# Nanobody variants against an Aha1-like domain protein

The target is the Activator of Hsp90 ATPase homologue 1/2-like C-terminal domain-containing protein from Actinomycetes.

Target sequence: MSHHPKESTVPVTSIDKNVDDHSIVVTSDFPAPVERIWQLWSDPRQLEQWWGPPTYPATVSDFDFVPGGRVGYFMTSPEGEKYGGLWTLDSIEAPHRLTFQDAFADDSGNPAEGMPVGTCVVELTERDGGTRMVTTTTYGSAEDLAKVVGMGMEEGLTGAIGQIDDILAAEAA

Starting nanobody, numbered sequentially along the chain: QLQLVESGGGLVQAGGSMRLSCAASRNVYFIYAGWHRQAPGKQRELVAKIIVERPSYADSVKGRFTISRDNTKNTVYLQMNSLKVEDTAVYYCAARRLFDADFYWGQGTQVTVSS

All structures and outcomes here are computed predictions, not experimental measurements.

## 1. Y29E/I31V/A101E

Y29E/I31V/A101E is predicted to improve binding over the starting nanobody and becomes the working design. In CDR1, Glu29 lies against target Lys147, Gly150 and Met151, giving up the tyrosine's Met115 contact and backbone hydrogen bond to Gly150. The smaller Val31 keeps target Tyr83 and trades Phe104 for Met151. In CDR3, Glu101 rests on target Thr55, which alanine only grazes. Any of these mutations could supply the gain.

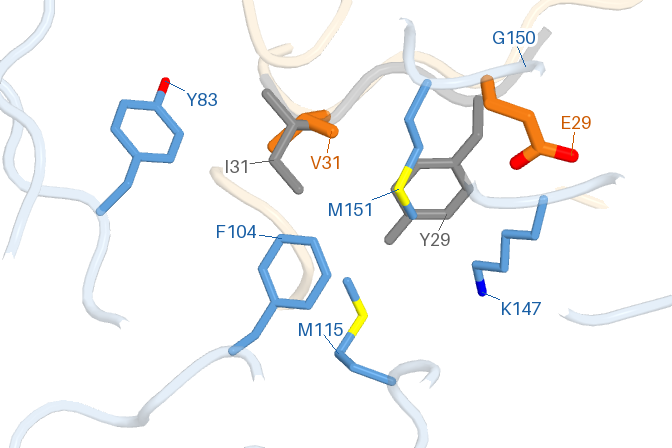
Y29E and I31V near target Tyr83, Phe104, Lys147 and Met151, with old side chains gray, new ones orange and target residues blue. Only one of the repeated predictions is pictured each time, with dashes for its possible hydrogen bonds; the discussion ignores those that don't recur across predictions.

## 2. R54F/D100Q/F103I

R54F/D100Q/F103I leaves predicted binding essentially unchanged, so the working design stays. In CDR2, Phe54 exchanges a salt bridge to target Asp107 for packing against Ala105, Asp106 and Ala112. Gln100 keeps the backbone hydrogen bond to target Tyr56, and Ile103 still meets target Glu79. New contacts elsewhere, including a salt bridge from binder Glu29 to target Lys147, bring no net benefit.

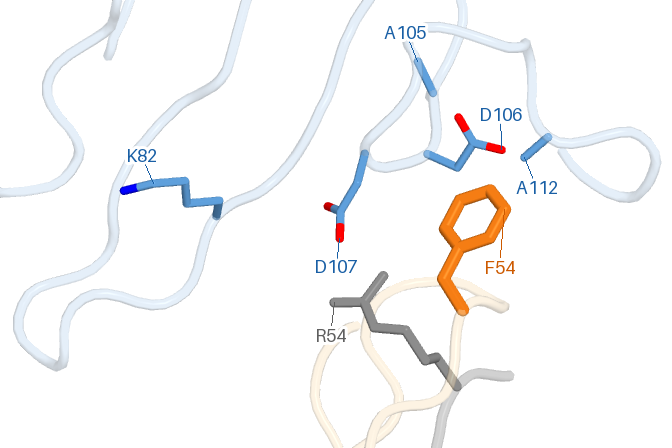
R54F beside target Ala105, Asp106, Asp107 and Ala112.

## 3. I51Y/V52K/L98W

With I51Y/V52K/L98W, the modelled interface deteriorates sharply. In the working design, Ile51 touches target Glu81 and Tyr83, Val52 touches target Met115, and Leu98 sits among target Tyr83, Phe104 and Met151. The variant cannot be placed reliably, so its contacts are unknown. Added bulk and a new charge plausibly suit this largely hydrophobic surface poorly.

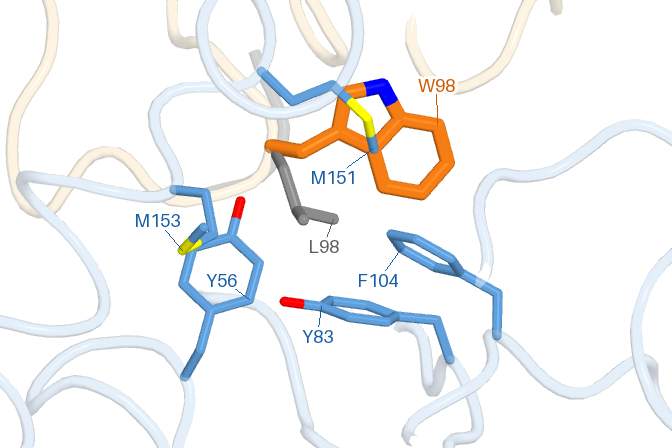
L98W with target Tyr56, Tyr83, Phe104, Met151 and Met153.

## 4. E29Q/F99W

E29Q/F99W is predicted to impair binding and is set aside. Neutral Gln29 loses contact with target Lys147 but gains a backbone hydrogen bond to Gly150. Trp99 in CDR3 meets the same target residues as phenylalanine: Pro53, Tyr56, Met75 and Gly156. The larger ring may fit less comfortably, or the lost Lys147 contact may matter.

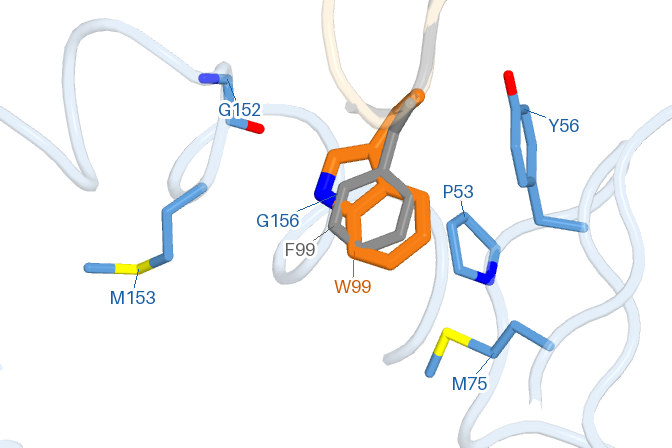
F99W among target Pro53, Tyr56, Met75 and Gly156.

## 5. Y32M/K49H/R97F

Y32M/K49H/R97F is predicted to destabilize the complex severely, and no dependable binding geometry emerges. Binder Tyr32 makes only glancing contact beforehand, whereas Lys49 forms a salt bridge with target Glu81, and Arg97 pairs with target Glu155 while lying against Met151. Mostly neutral histidine and uncharged phenylalanine are poor mimics of those cations, so lost charge pairing is a possible cause.

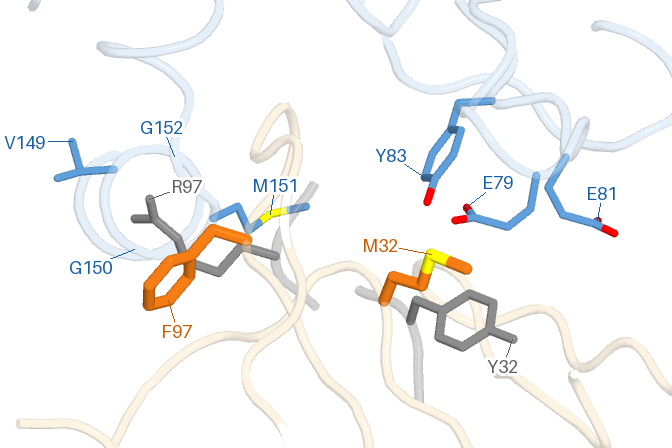
R97F and Y32M with target Glu79, Glu81, Tyr83 and Met151.

## 6. E29T/R54Y/R96H

The modelled interface deteriorates greatly with E29T/R54Y/R96H. His96 in CDR3 preserves arginine's hydrogen bond to target Tyr56 but not its salt bridge to Glu79. Thr29 loses target Lys147 while gaining a backbone hydrogen bond to Gly150. Tyr54 replaces the salt bridge to target Asp107 with nearby packing and a hydrogen bond to the Glu113 backbone. Binder Val31 also leaves target Met151, so the broken Glu79 pairing is just one candidate explanation.

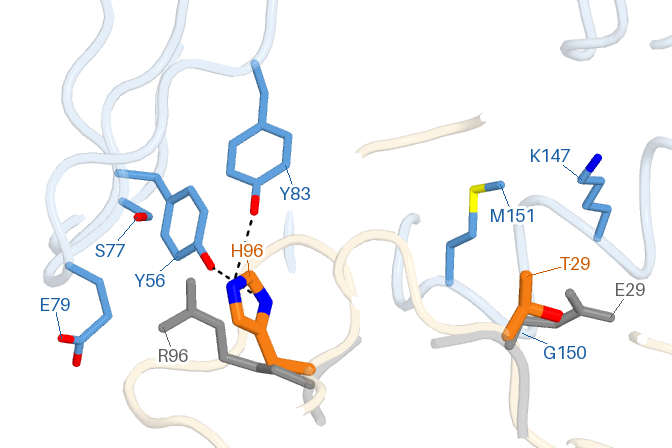
R96H and E29T with target Tyr56, Glu79, Lys147 and Gly150.

## 7. E29Y/R96G

E29Y/R96G is predicted to destabilize the complex. Lacking a side chain, Gly96 loses both the hydrogen bond to target Tyr56 and the salt bridge to Glu79. Tyr29 retains target Met151 but not Lys147 or Gly150. Binder Tyr32 now reaches target Glu81, apparently without making up for those losses.

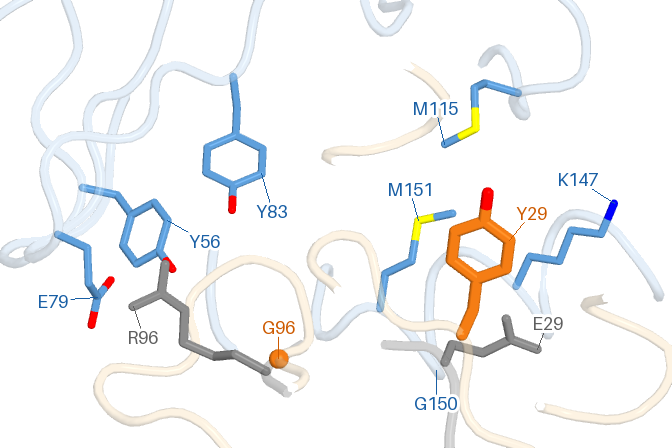
E29Y and R96G alongside target Tyr56, Glu79, Lys147 and Met151.

## 8. K49Y/R97Y/L98I

K49Y/R97Y/L98I is predicted to impair binding heavily, leaving the nanobody's placement uncertain. The tyrosines remove the charges that pair with target Glu81 and Glu155. Isoleucine branches closer to the main chain than binder Leu98, whose backbone hydrogen-bonds to target Tyr56 and Met151. Lost charge, altered shape or both could be responsible.

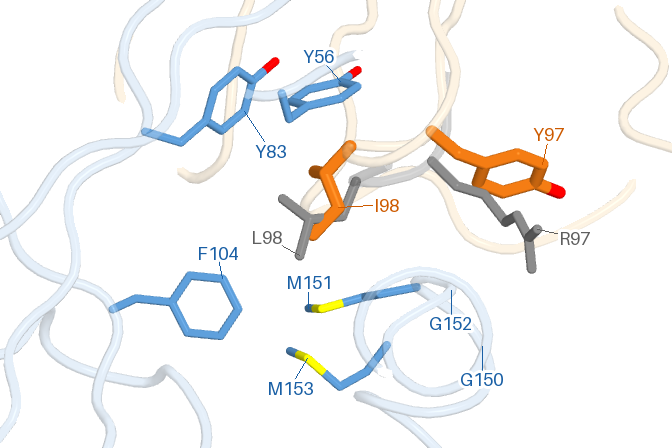
L98I and R97Y, overlaid on the working design's pose, near target Tyr56, Tyr83, Phe104 and Met151.

## 9. R54K/R96P/D100Y

R54K/R96P/D100Y is predicted to destabilize the complex greatly. No trustworthy arrangement remains in which to read new contacts. Proline cannot reproduce the bonds from binder Arg96 to target Tyr56 and Glu79, and it may distort CDR3. The other mutations alter residues that pair with target Asp107 and hydrogen-bond to Tyr56, and could also contribute.

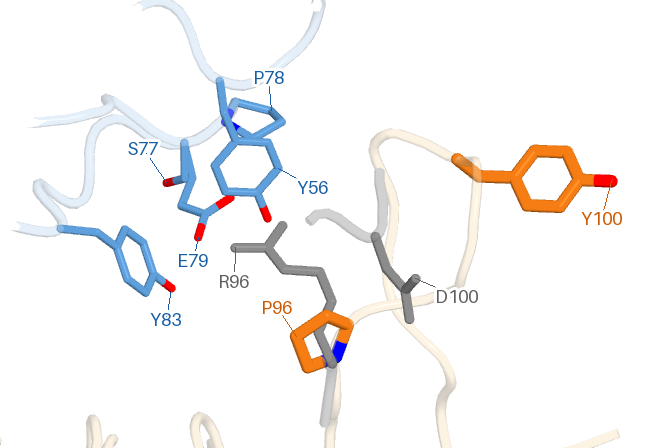
R96P and D100Y, superimposed on the working design's pose, near target Tyr56, Pro78 and Glu79.

## 10. R54L/R97T/E101A

Under R54L/R97T/E101A, the modelled interface deteriorates severely and has no reliable geometry. The mutations remove the side chains that form salt bridges with target Asp107 and Glu155 and rest against Thr55. Variant 2 tolerates losing the Asp107 pairing, and the starting nanobody docks with Ala101, so suspicion falls mainly on the loss of binder Arg97.

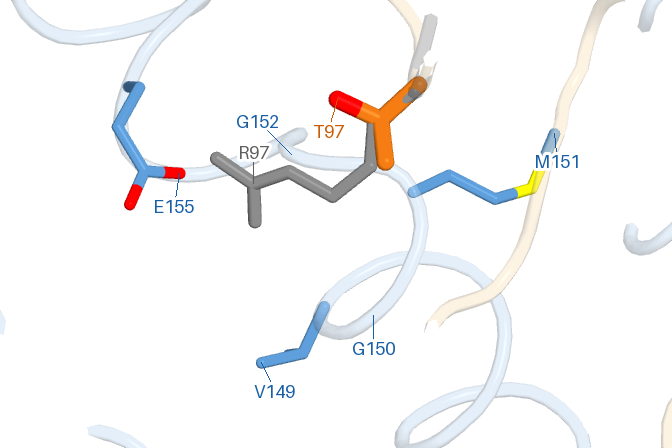
R97T beside target Gly150, Met151 and Glu155.

## 11. Y32R/V52I

The modelled interface improves with Y32R/V52I, and both mutations join the working design. Where tyrosine only brushes the surface, Arg32 forms a salt bridge with target Glu81 and lies against Tyr83. Ile52 keeps valine's contact with target Met115 and extends to Phe104. A cation beside an acid and a slightly larger aliphatic group beside hydrophobic residues both make chemical sense, though their contributions are not separated.

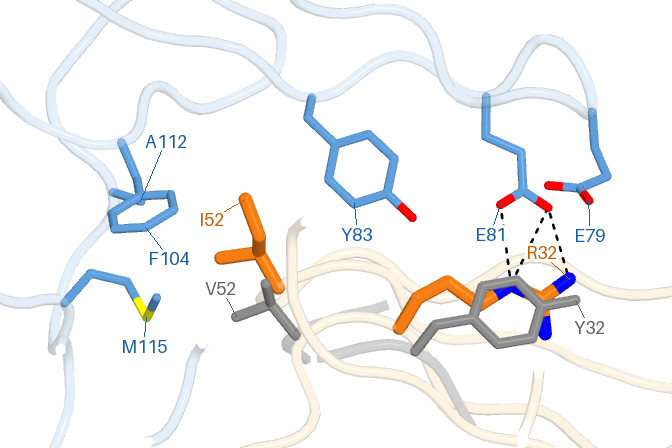
Y32R and V52I with target Glu81, Tyr83, Phe104 and Met115.

## 12. I52K/R96K/L98W

I52K/R96K/L98W is predicted to impair binding relative to the updated working design. Lys52 abandons target Phe104 and Met115 for Tyr83 and the Lys82 backbone. Lys96 holds target Tyr56 but loses the salt bridges to Glu79 and Glu81, while Trp98 exchanges target Met153 for Met115. The nanobody shifts, and its Arg32 switches from target Glu81 to Glu79. As in variant 3, charge and bulk seem ill suited to the hydrophobic patch.

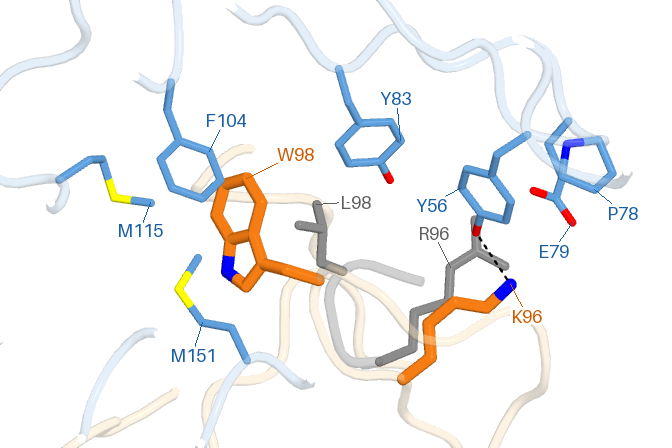
L98W and R96K with target Tyr56, Glu79, Tyr83, Phe104 and Met115.

## 13. E29D/K49Y/R96K

Predicted binding holds about level with E29D/K49Y/R96K, which is not carried forward. Asp29 stays against target Lys147 and Met151. Lys96 keeps both the hydrogen bond to target Tyr56 and the Glu79 salt bridge, suggesting that lysine can stand in for arginine. Tyr49 touches target Glu81 without a charge pair, so that salt bridge appears dispensable, at least with binder Arg32 present.

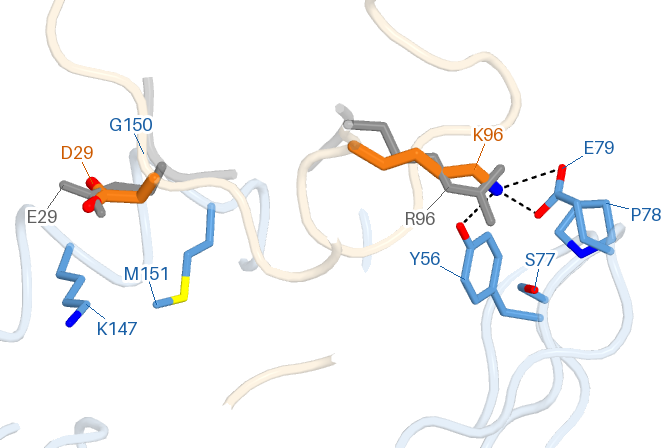
R96K and E29D near target Tyr56, Glu79, Lys147 and Met151.

## 14. E53G/R54E/D100E

E53G/R54E/D100E is predicted to stabilize the complex and becomes the working design. Glu54 gives up a salt bridge and puts a negative charge beside target Asp106 and Asp107, which would ordinarily be unfavorable. Gly53 drops a marginal contact with target Glu113, and Glu100 keeps the backbone hydrogen bond to target Tyr56. These contacts do not explain the gain. Elsewhere, binder Ile52 reaches target Tyr83 and binder Arg97 hydrogen-bonds to the target's Gly150 backbone, so the loops may settle better overall.

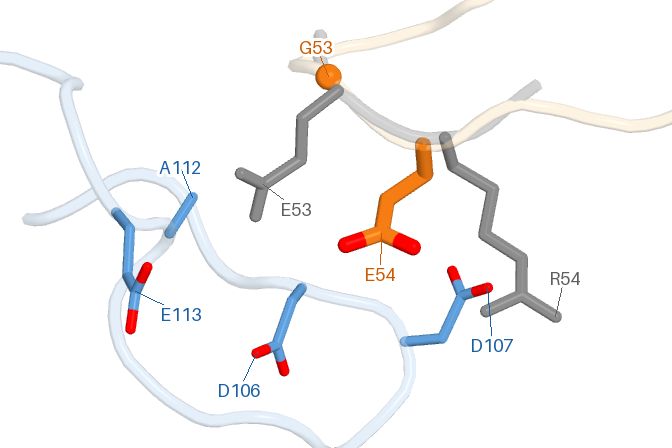
R54E and E53G beside target Asp106, Asp107, Ala112 and Glu113.

## 15. R32P/E100I

R32P/E100I is predicted to impair binding drastically, with no credible docked structure. Proline removes binder Arg32's contacts with target Glu81 and Tyr83, and may disturb the local backbone. Binder Glu100 bonds to target Tyr56 through its main chain, which a branched isoleucine could also perturb.

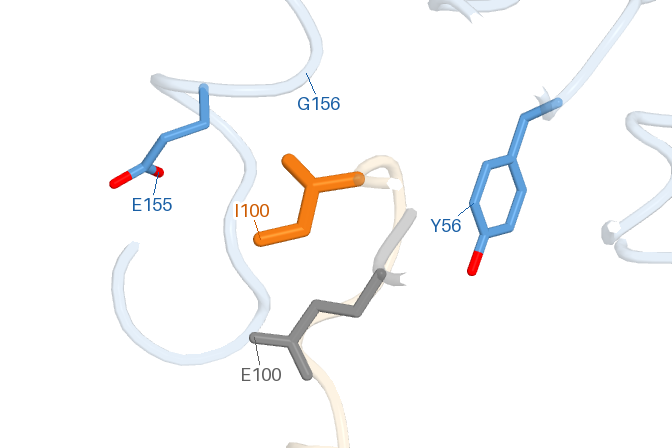
E100I with target Tyr56, Glu155 and Gly156.

## 16. R32Y/E54R/F103Y

With R32Y/E54R/F103Y, the modelled interface deteriorates. Arg54 recovers the salt bridge to target Asp107, and Tyr103 adds a hydrogen bond to target Glu81. However, Glu81 loses its salt bridges to binder positions 32 and 49. Charge pairing at target Glu81 thus seems more valuable than at Asp107.

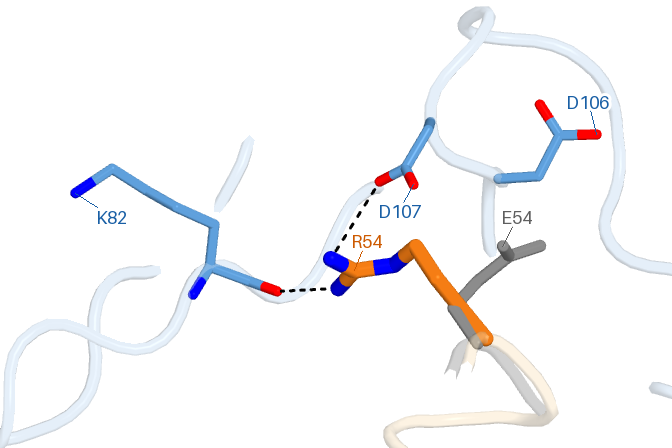
E54R beside target Lys82, Asp106 and Asp107.

## 17. R96M/F103K

R96M/F103K is predicted to destabilize the complex. Met96 only skims target Tyr56 and Tyr83, losing arginine's hydrogen bond and salt bridge, and binder Lys49 no longer packs against target Glu81. Lys103 pairs with target Glu79 in place of phenylalanine's packing. Supplying the charge from another position apparently does not replace the original arrangement.

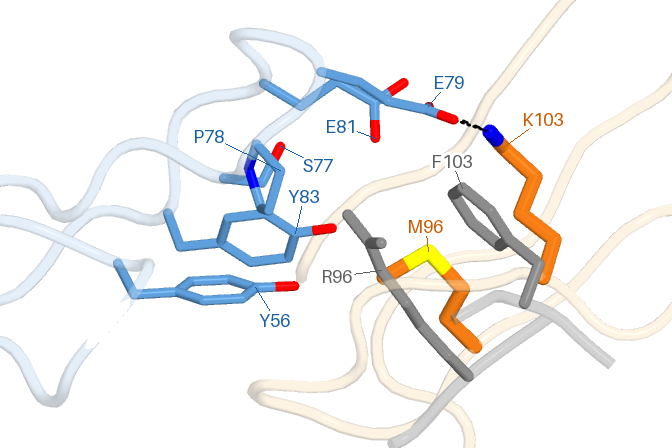
R96M and F103K with target Tyr56, Glu79, Glu81 and Tyr83.

## 18. V31I/R32Y

The modelled interface deteriorates sharply with V31I/R32Y, which restores two starting residues. Ile31 adds contact with target Phe104, and binder Arg96 gains a hydrogen bond to target Tyr83. Tyr32, though, loses the salt bridge to target Glu81 and scarcely reaches Tyr83. This again points to binder Arg32, although a cost from the larger Ile31 cannot be excluded.

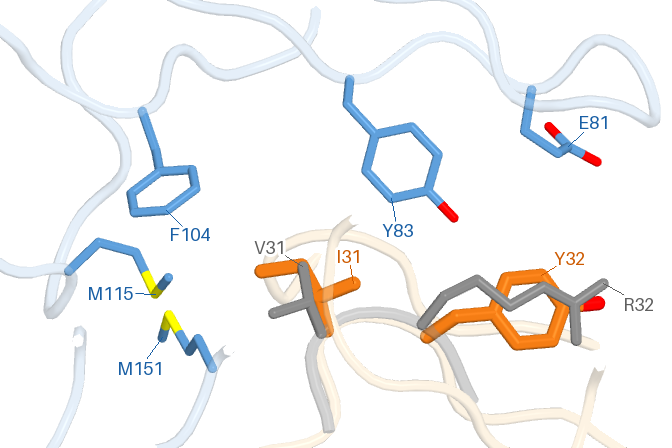
V31I and R32Y near target Glu81, Tyr83, Phe104 and Met151.

## The resulting design

The best design overall is variant 14, which carries Y29E/I31V/Y32R/V52I/E53G/R54E/D100E/A101E. Its interface is modelled with confidence, and it is predicted to bind far better than the starting nanobody.

Final sequence: QLQLVESGGGLVQAGGSMRLSCAASRNVEFVRAGWHRQAPGKQRELVAKIIIGEPSYADSVKGRFTISRDNTKNTVYLQMNSLKVEDTAVYYCAARRLFEEDFYWGQGTQVTVSS

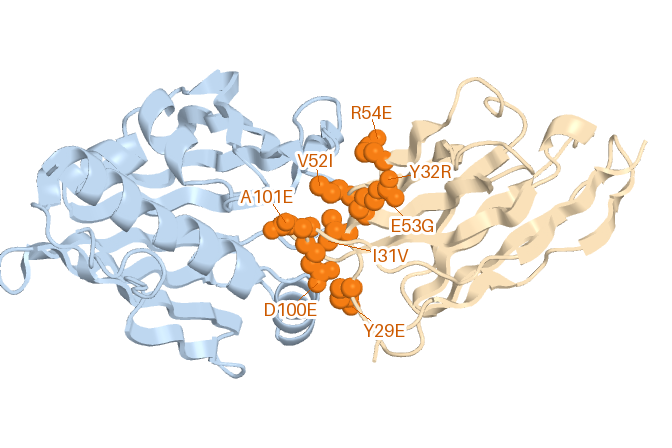
The whole final complex, with the target pale blue, the binder pale orange and side chains that differ from the start as orange spheres.

## What this target wants from a binder

The predictions favor positive side chains facing target Glu79, Glu81 and Glu155, though every preference here is inferred from combined mutations. On the binder, that means arginine at 32 and 97, and arginine or possibly lysine at 96, where the side chain also hydrogen-bonds to target Tyr56. Not every acid needs a partner: the salt bridge from binder position 54 to target Asp107 is dispensable.

Against target Tyr83, Phe104, Met115 and Met151, the models favor moderately sized aliphatic residues: binder Val31, Ile51, Ile52 and Leu98. They also favor keeping binder Phe99 against target Pro53, Tyr56 and Met75, and an acidic residue at binder position 29 near target Lys147.

The changes to avoid in the binder, by these predictions, are uncharged residues at 96 or 97, proline at 32 or 96, a return to tyrosine at 32, lysine at 52, and tryptophan at 98 or 99.